The target is a 4Fe-4S ferredoxin-type domain-containing protein, from a family known for holding iron-sulfur clusters.

Target sequence: MEHIVKPWHGIPREEIDWHPEVDEELCIGCGLCVTGCGRMVYRFDYEKKNPVVFAPLNCMVACVTCFNTCPQHAISFPSVSTIHKWIKKHKLIQKTREELDSNREKFELPK

The binder was a nanobody, which started as: EVQLVESGGGLVQAGGSLRLSCVASGITDDDYAMAWYRQPPGNERDWVATIQGRYTKYADSVKGRFTVSRDNAKNTLYLQMNSLEPEDTATYYCWDYNNDIWGQGTLVTVSS

Structure prediction before any mutation:
């Protein structure tokens, strides 16, 4: 049993509004986003021939692979500035500096 | 380990309402996608609705009539079914999508 949804730098995933949206008018139903997403965010509606954002919180924070690969540019995401707001709000730079200092064996270059 | 048990099915007249419950035991997470599916007699299992956090999505056939919701304090997923039609007759299953765990189902029969 695999857990796909996990906190992002200690922030509960549900607090981070990051997931794709699909413009059905632009989408041609090719399914590339569905088969290409390793987080199973999408399922495919075979009758309508379109992707469904089935599990939006499975999306990896800041991932835009499906946006970049969609041939019709039918996929959108929130602004990257929303991620930077979370970094500032939760003081993640300070937290990551402390984590580096406390875990040198884990993170330093191999000898 | 997670187990899912559906309940609330039964016989109801067309136009009626019914609320299904799906109780999860074991470790559950509000961030996991949960879904309702249904299997009409002699047919394939069809997607009905999905909920993950505050996000919900519905099949076109049930949109506006069915509402999926979740009570995290009770580890329970609900499906409120209004304006029922004979075509809604099916065994209804809940599915924990992220863990790939299915319940055993609850039968809903809608008489005309």
């Amino acid at each position: 049993m695999e857990h796909i949804v996990k906190p992002w730098h200690g922030i509960p995933r549900e607090e981070i509004d990051w997931h794709p949206e699909v413009d059905e008018e632009l989408c041609i139903g090719c399914g590339l986003c569905v088969t290409g997403c390793g987080r199973m965010v999408y399922r495919f509606d075979y009758e309508k021939k379109n992707p469904v954002v089935f599990a939006p919180l499975n999306c990896m924070v800041a991932c835009v692979t499906c946006f970049n690969t969609c041939p019709q540019h039918a996929i959108s995401f929130p602004s990257v500035s929303t991620i930077h707001k979370w970094i500032k709000k939760h003081k993640l730079i300070q937290k990551t500096r402390e984590e580096l200092d406390s875990n040198r064996e884990k993170f330093e270059l191999p000898k | 380990e997670v187990q899912l048990v559906e309940s609330g099915g039964g016989l109801v007249q067309a136009g009626g309402s019914l609320r299904l419950s799906c109780v999860a035991s074991g470790i559950t997470d509000d961030d996991y996608a949960m879904a309702w599916y249904r299997q009409p007699p002699g047919n394939e299992r069809d997607w009905v609705a999905t909920i993950q956090g505050r996000y919900t999505k519905y099949a076109d056939s049930v949109k506006g009539r069915f509402t999926v919701s979740r009570d995290n304090a009770k580890n329970t997923l609900y499906l409120q079914m209004n304006s029922l039609e004979p075509e809604d007759t099916a065994t209804y299953y809940c599915w924990d999508y992220n863990n790939d765990i299915w319940g055993q189902g609850t039968l809903v029969t809608v008489s005309s």

The site consisted mostly of loops and short stretches of helix and strand. A largely hydrophobic run, from the target's Phe54 to Leu57, met the nanobody's framework and binding loops (the CDRs). Around it lay the target's N-terminal His3 and Val5, along with Glu14, Asp17, His19, Met40 and Lys48. Residues are numbered sequentially along each chain, not by an antibody scheme.

A script chose the substitutions, applying them each time to the best sequence so far, called the working design. Every structure and outcome here is a computer prediction, not a laboratory measurement.

## Design 1: G53M and N99Y

The binder's Gly53, in CDR2, grazed the target's Leu57, while Asn99 in CDR3 brushed the target's Glu2. With methionine and tyrosine in their places, the modelled interface deteriorated sharply. The nanobody could no longer be placed reliably. Added bulk may have been the problem, though either substitution could be responsible.

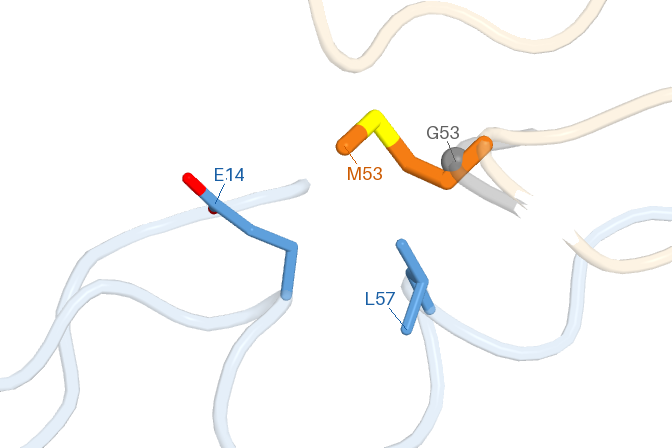
G53M beside the target's Glu14 and Leu57, with the old side chain in gray, the new one in orange and target residues in blue. Dashes in these pictures mark polar contacts in a single prediction; the discussion ignores those that don't recur across predictions.

## Design 2: D31N and G53R

In CDR1, Asp31 rested against the target's Val5, near the like-charged Glu14. It became neutral asparagine, while arginine replaced the glycine beside the target's Leu57. The pair was expected to reduce affinity greatly, and no convincing complex emerged. Since removing a repulsive charge should be mild, the loss of glycine was the likelier cause.

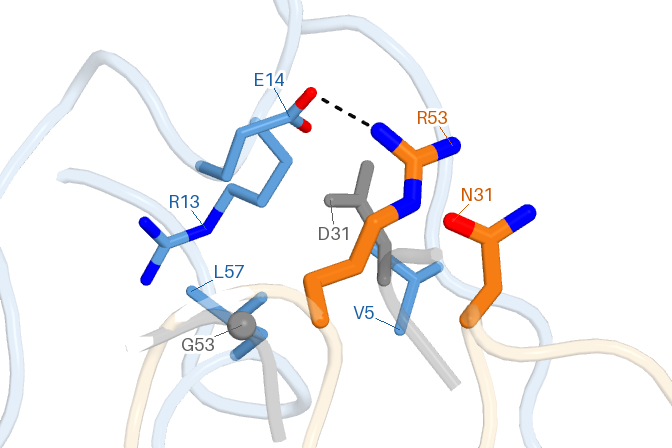
D31N and G53R with the target's Val5, Arg13, Glu14 and Leu57.

## Design 3: D30Q

The binder's Asp30, also in CDR1, had no consistent partner. Changing it to glutamine left predicted affinity about the same, and the substitution was not kept. Gln30 found no partner either, as suits a peripheral position. Elsewhere, the binder's Arg54 lost its salt bridge to the target's Asp17 at no evident cost.

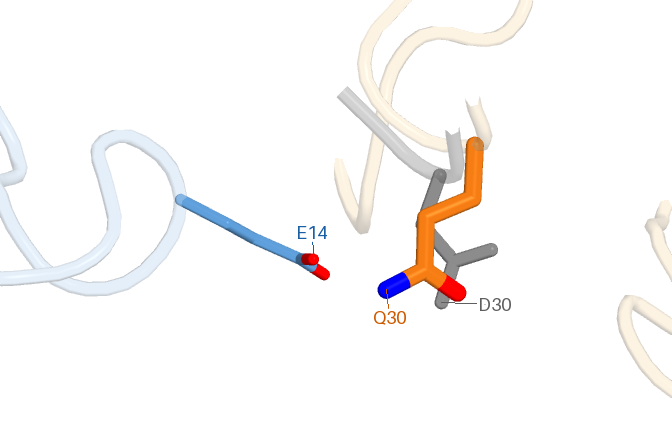
D30Q shown with the target's Glu14.

## Design 4: R54G and N99Y

Arg54, the CDR2 residue paired with the target's Asp17, became glycine, and the binder's lightly engaged Asn99 became tyrosine. The modelled interface deteriorated severely, leaving no dependable binding orientation. Because the salt bridge had seemed dispensable in design 3, a floppier CDR2 or the bulky tyrosine may explain more than the missing charge.

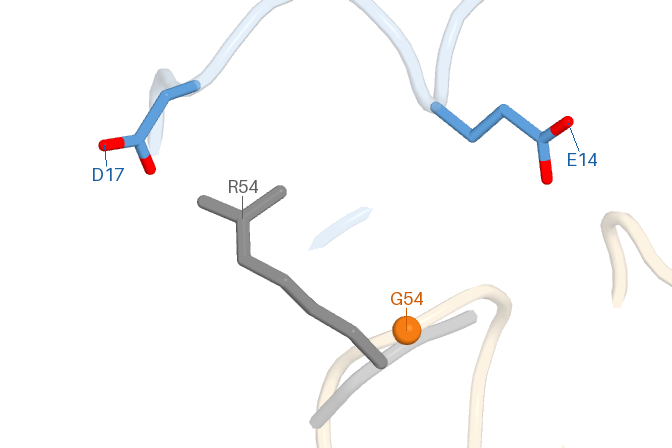
R54G near the target's Glu14 and Asp17.

## Design 5: T50Y

Thr50 in CDR2 lay against the target's Phe54, a ring also contacted by the binder's Trp47 and Trp95. Tyrosine here was expected to reduce affinity by a wide margin. No trustworthy arrangement was found, probably because another large ring would not fit in this crowded spot.

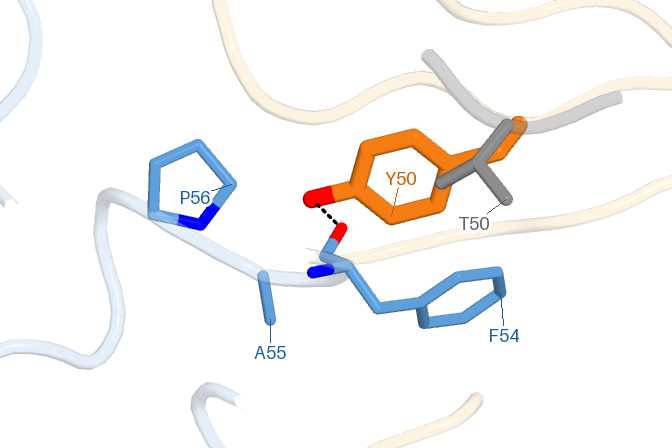
T50Y with the target's Phe54, Ala55 and Pro56.

## Design 6: A33F and Q52I

Ala33 in CDR1 touched the target's Ala55. Gln52 in CDR2 lay along the target's Ala55, Pro56 and Leu57, hydrogen bonding to the Leu57 backbone and to Asn58. With phenylalanine and isoleucine, the modelled interface deteriorated drastically and the nanobody's position became uncertain. Isoleucine cannot make those bonds and phenylalanine needs far more room, but their effects were not separated.

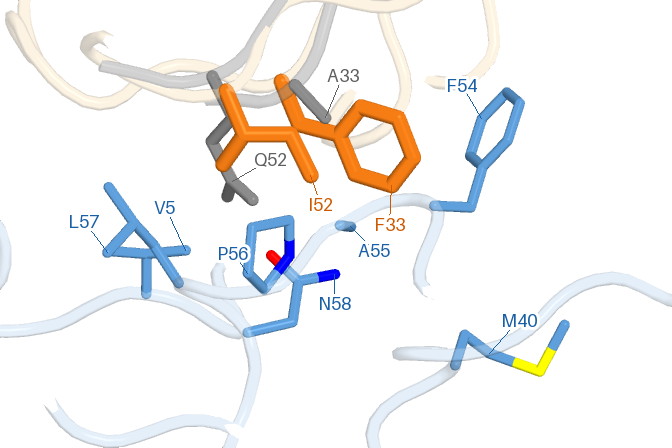
Q52I and A33F laid onto the earlier design's pose, with target residues including Ala55, Pro56, Leu57 and Asn58.

## Design 7: Y97R

Tyr97 in CDR3 nestled against the target's Met40, Phe54 and Ala55, with hydrogen bonds to the Met40 backbone and Arg43. Arginine was expected to reduce affinity steeply, and the complex could not be modelled with confidence. The substitution probably sacrificed aromatic packing while bringing a positive charge near the target's Arg43.

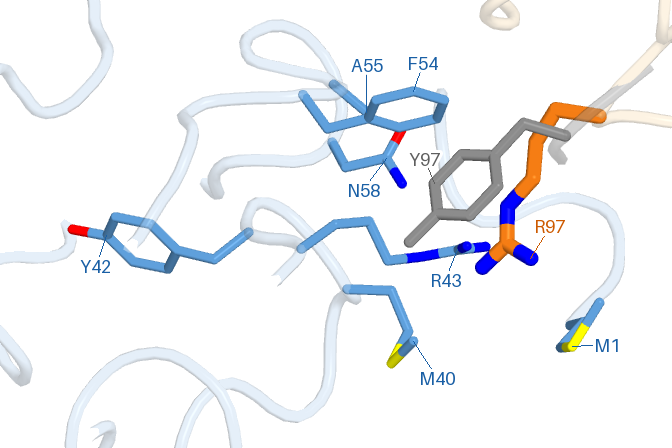
Y97R among target residues including Met40, Arg43, Phe54 and Ala55.

## Design 8: D31G and N98D

Glycine replaced the binder's Asp31, next to the target's Val5 and Glu14. In CDR3, aspartate replaced Asn98, which had hydrogen bonded to the target's Asn58. The modelled interface improved, and this became the working design.

Asp98 packed against and hydrogen bonded to the target's His3, and formed a backbone-to-backbone hydrogen bond with its Met1. Gly31 made only glancing contacts, and the binder's Ala33 left the target's Ala55. Relief of charge repulsion and a new hold on the N-terminus may both have contributed.

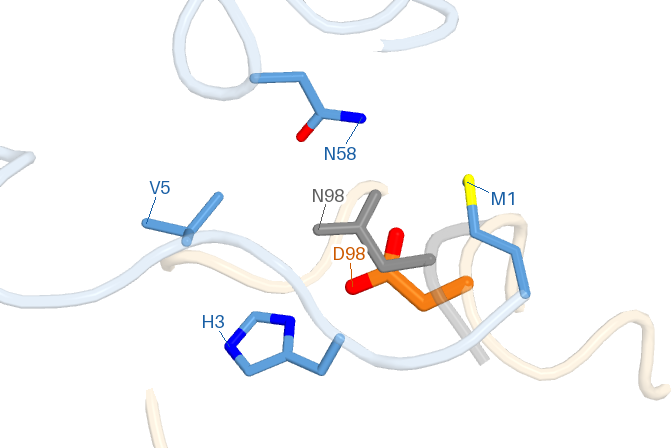
N98D with the target's Met1, His3, Val5 and Asn58.

## Design 9: G31R and Y32L

In CDR1, Gly31 skimmed the target's His3, Val5, Glu14 and Leu57, while Tyr32 leaned on that same histidine. Arginine and leucine were expected to reduce affinity. Both packed against His3, and Arg31 also reached the target's Val5 and bonded to its backbone. However, the binder's Asp98 lost its hold on His3, suggesting that the new contacts displaced more useful ones.

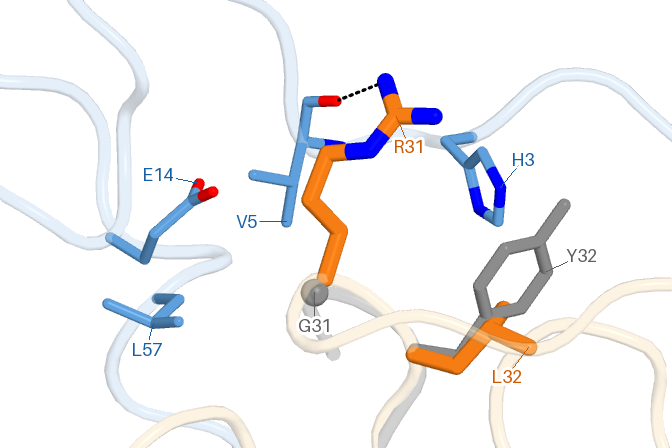
G31R and Y32L beside the target's His3, Val5, Glu14 and Leu57.

## Design 10: Y55R

Tyr55 in CDR2 hydrogen bonded to the target's Asp17 and covered His19, Pro56 and Leu57. With arginine, the modelled interface deteriorated greatly. Yet Arg55 kept those packing partners, formed a salt bridge with Asp17 and hydrogen bonded to His19. The contacts do not explain the result, though a flat ring may suit this surface better than a flexible, charged chain.

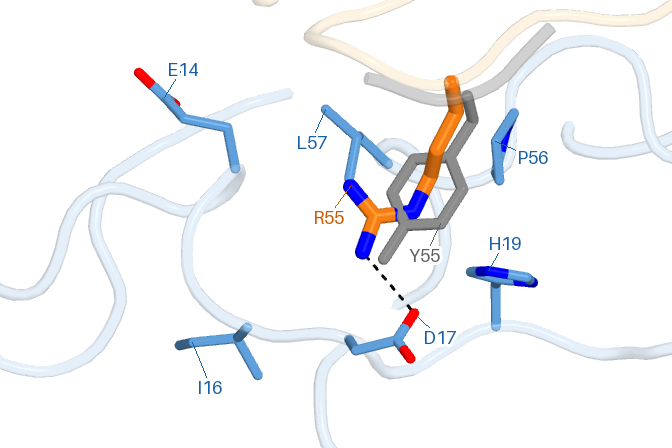
Y55R with target residues including Asp17, His19, Pro56 and Leu57.

## Design 11: Y32Q and R54K

The binder's Tyr32 sat on the target's His3, and its Arg54 paired with the target's Asp17. Substituting glutamine and lysine was expected to reduce affinity. Neither newcomer held a lasting contact, and the binder's Asp98 lost its hydrogen bond to His3. As in design 9, Tyr32 may have been helping to position the histidine.

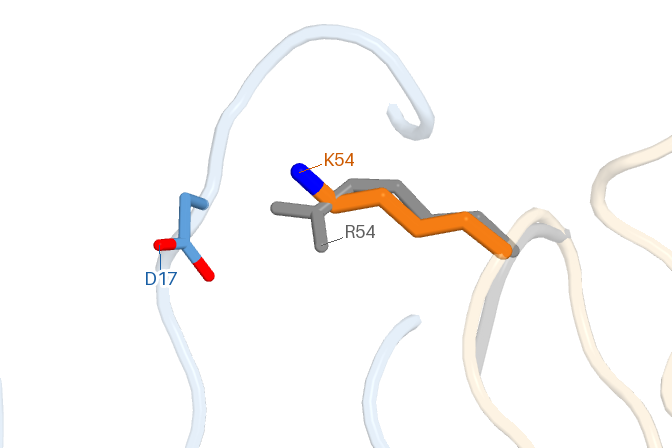
R54K shown with the target's Asp17.

## Design 12: Y55P and D98S

Proline replaced the binder's Tyr55 over the target's His19 and Pro56, and serine replaced Asp98 at the target's Met1 and His3. The modelled interface deteriorated badly, with no credible placement remaining. Two separate contact patches were probably disturbed at once, and proline may also have distorted CDR2.

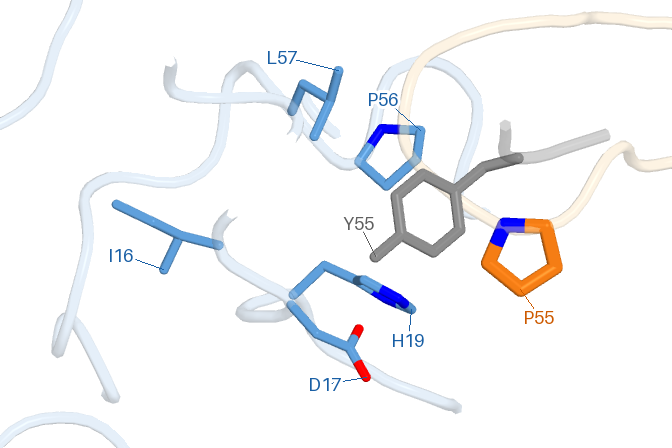
Y55P laid onto the earlier design's pose, with the target's Ile16, Asp17, His19, Pro56 and Leu57.

## Design 13: G31S

The binder's Gly31, in only faint contact with the target around His3 and Val5, became serine. This was expected to enhance affinity, and Ser31 joined Asp98 in the working design. Serine hydrogen bonded to His3 and packed against Val5. Its small, neutral side chain apparently filled the space without displacing Asp98 or repelling the target's Glu14.

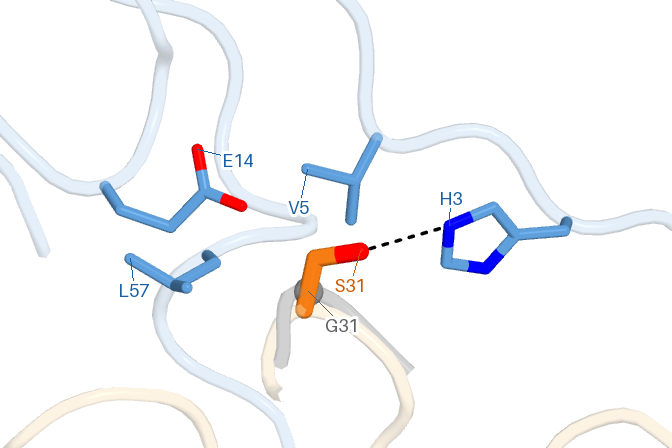
G31S with the target's His3, Val5, Glu14 and Leu57.

## Design 14: Y55R alongside Ser31

In the new working design, the binder's Tyr55 rested on the target's His19 and Pro56, without its earlier hydrogen bond. Arginine made the modelled interface deteriorate sharply, this time with no reliable geometry. The tyrosine's value therefore seemed to lie mainly in its ring.

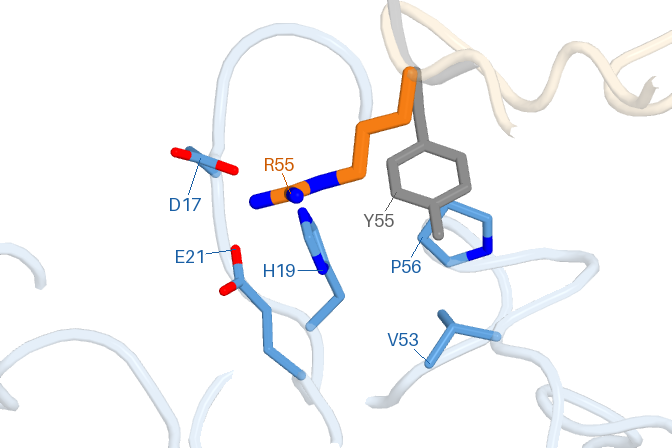
Y55R laid onto the earlier design's pose, with target residues including Asp17, His19 and Pro56.

## Design 15: T50V and Y55R

Within CDR2, valine replaced Thr50 against the target's Phe54, and arginine replaced Tyr55 against the target's His19 and Pro56. A large reduction in affinity was predicted. Neither new residue engaged the target consistently, and the binder's Tyr97 stopped packing against the target's Met40. Y55R alone had been very costly, so this says little about valine.

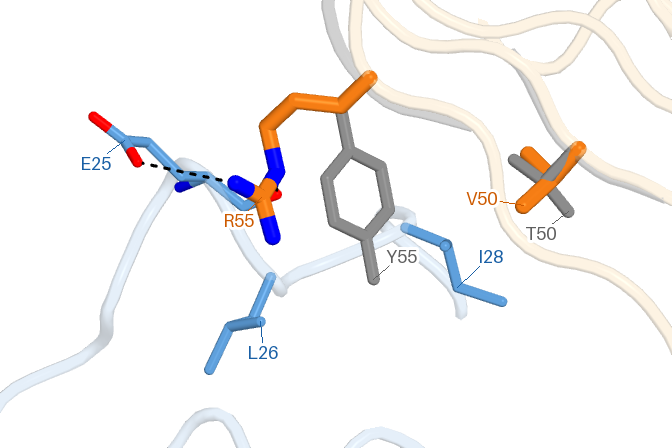
Y55R and T50V, with the old binder laid onto the new pose and the target's Glu25, Leu26 and Ile28 drawn.

## Design 16: Y32R and Y97R

Arginine replaced two binder tyrosines: Tyr32, on the target's His3, and Tyr97, now surrounded by the target's Met1, Met40, Arg43, Phe54 and Ala55. The modelled interface deteriorated severely, and no clear binding mode survived. Judging by design 7, losing Tyr97 could have been enough.

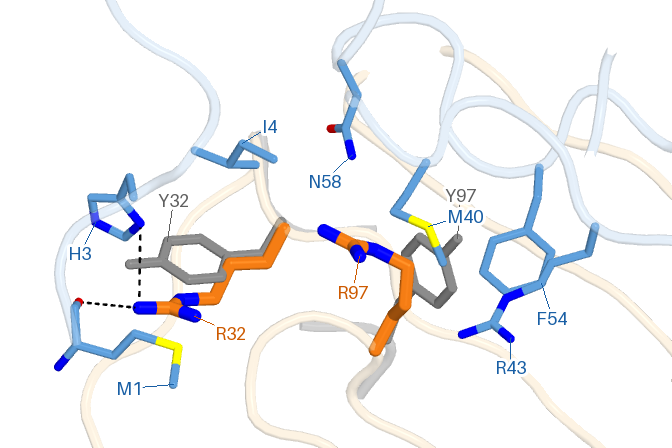
Y97R and Y32R with target residues including Met1, His3, Met40, Arg43 and Phe54.

## Design 17: S31G and W95L

The binder's Ser31, engaged with the target's His3 and Val5, returned to glycine. Trp95 in CDR3, which lay against the target's Phe54, became leucine. Together they were expected to reduce affinity. Gly31 lost the hydrogen bond, and Leu95 had no stable contact. Undoing design 13 plausibly explains at least part of the loss, leaving leucine's share uncertain.

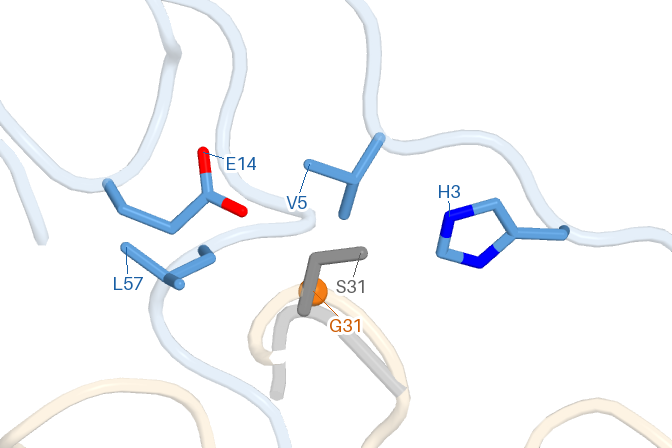
S31G beside the target's His3, Val5, Glu14 and Leu57.

## Design 18: S31N and D98N

The binder's Ser31 and Asp98 both hydrogen bonded to the target's His3, and both became asparagine. The modelled interface deteriorated. Asn31 settled against the target's Val5, Glu14 and Leu57, Asn98 kept only fleeting contacts, and the binder's Tyr32 came off His3. The collective loss of grip on that histidine is the likely reason.

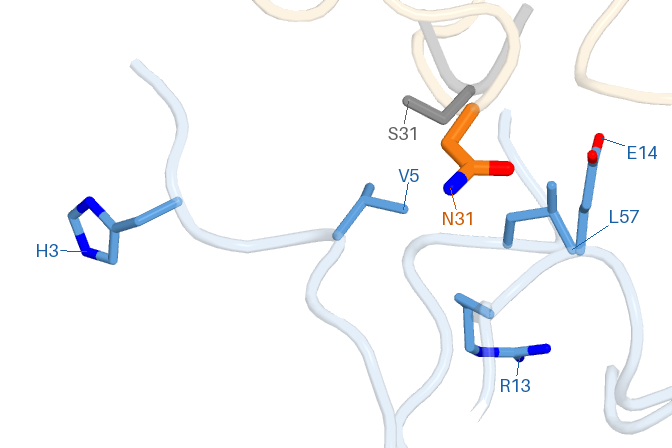
S31N with the target's His3, Val5, Arg13, Glu14 and Leu57.

## Design 19: Y32L and G53V

Leucine replaced the binder's Tyr32 on the target's His3, and valine replaced Gly53 at the edge of the target's Leu57. This was expected to reduce affinity greatly. Val53 packed against the target's Glu14 and Leu57, but Leu32 found no firm partner, and the binder's Ser31 and Asp98 lost their respective bonds to the target's His3 and Met1. Extra bulk in CDR2 may have tilted the nanobody away from the N-terminus.

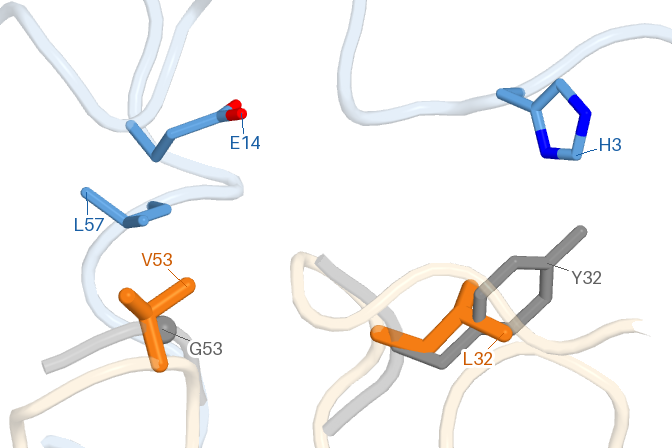
G53V and Y32L with the target's His3, Glu14 and Leu57.

## What this target wants

The best overall was design 13, which carried D31S and N98D relative to the start. Its modelled interface was much improved, although the prediction was only moderately confident.

Final sequence: EVQLVESGGGLVQAGGSLRLSCVASGITDDSYAMAWYRQPPGNERDWVATIQGRYTKYADSVKGRFTVSRDNAKNTLYLQMNSLEPEDTATYYCWDYDNDIWGQGTLVTVSS

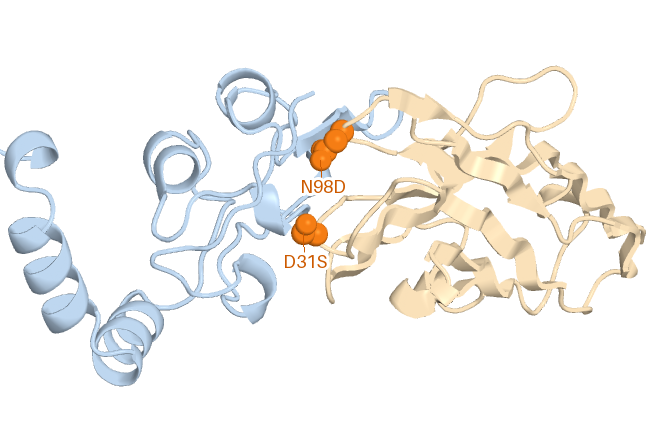
The whole final complex, with the target in pale blue, the binder in pale orange and the side chains changed by D31S and N98D as orange spheres.

The predictions favored aromatic packing at the core: binder Tyr97 by the target's Met40 and Phe54, and binder Tyr55 on the target's His19 and Pro56. The binder's Trp47, compact Thr50 and Trp95 also gathered around Phe54, while its Gln52 bonded to the target's Leu57 backbone and Asn58. Framework Asp60 paired with the target's Lys48, though, like Trp47, it was never varied.

The gains appeared to come at the target's N-terminus, where the predictions favored a small, neutral hydrogen bonder at binder position 31, tyrosine at 32 and aspartate at 98, all converging on His3. They disfavored arginine at binder positions 55 and 97 and a large ring at 50. Every design that replaced the binder's Gly53 or Arg54 also fared worse, though always with a second substitution. Above all, they favored keeping the core's shape and avoiding new contacts that loosen the hold on His3.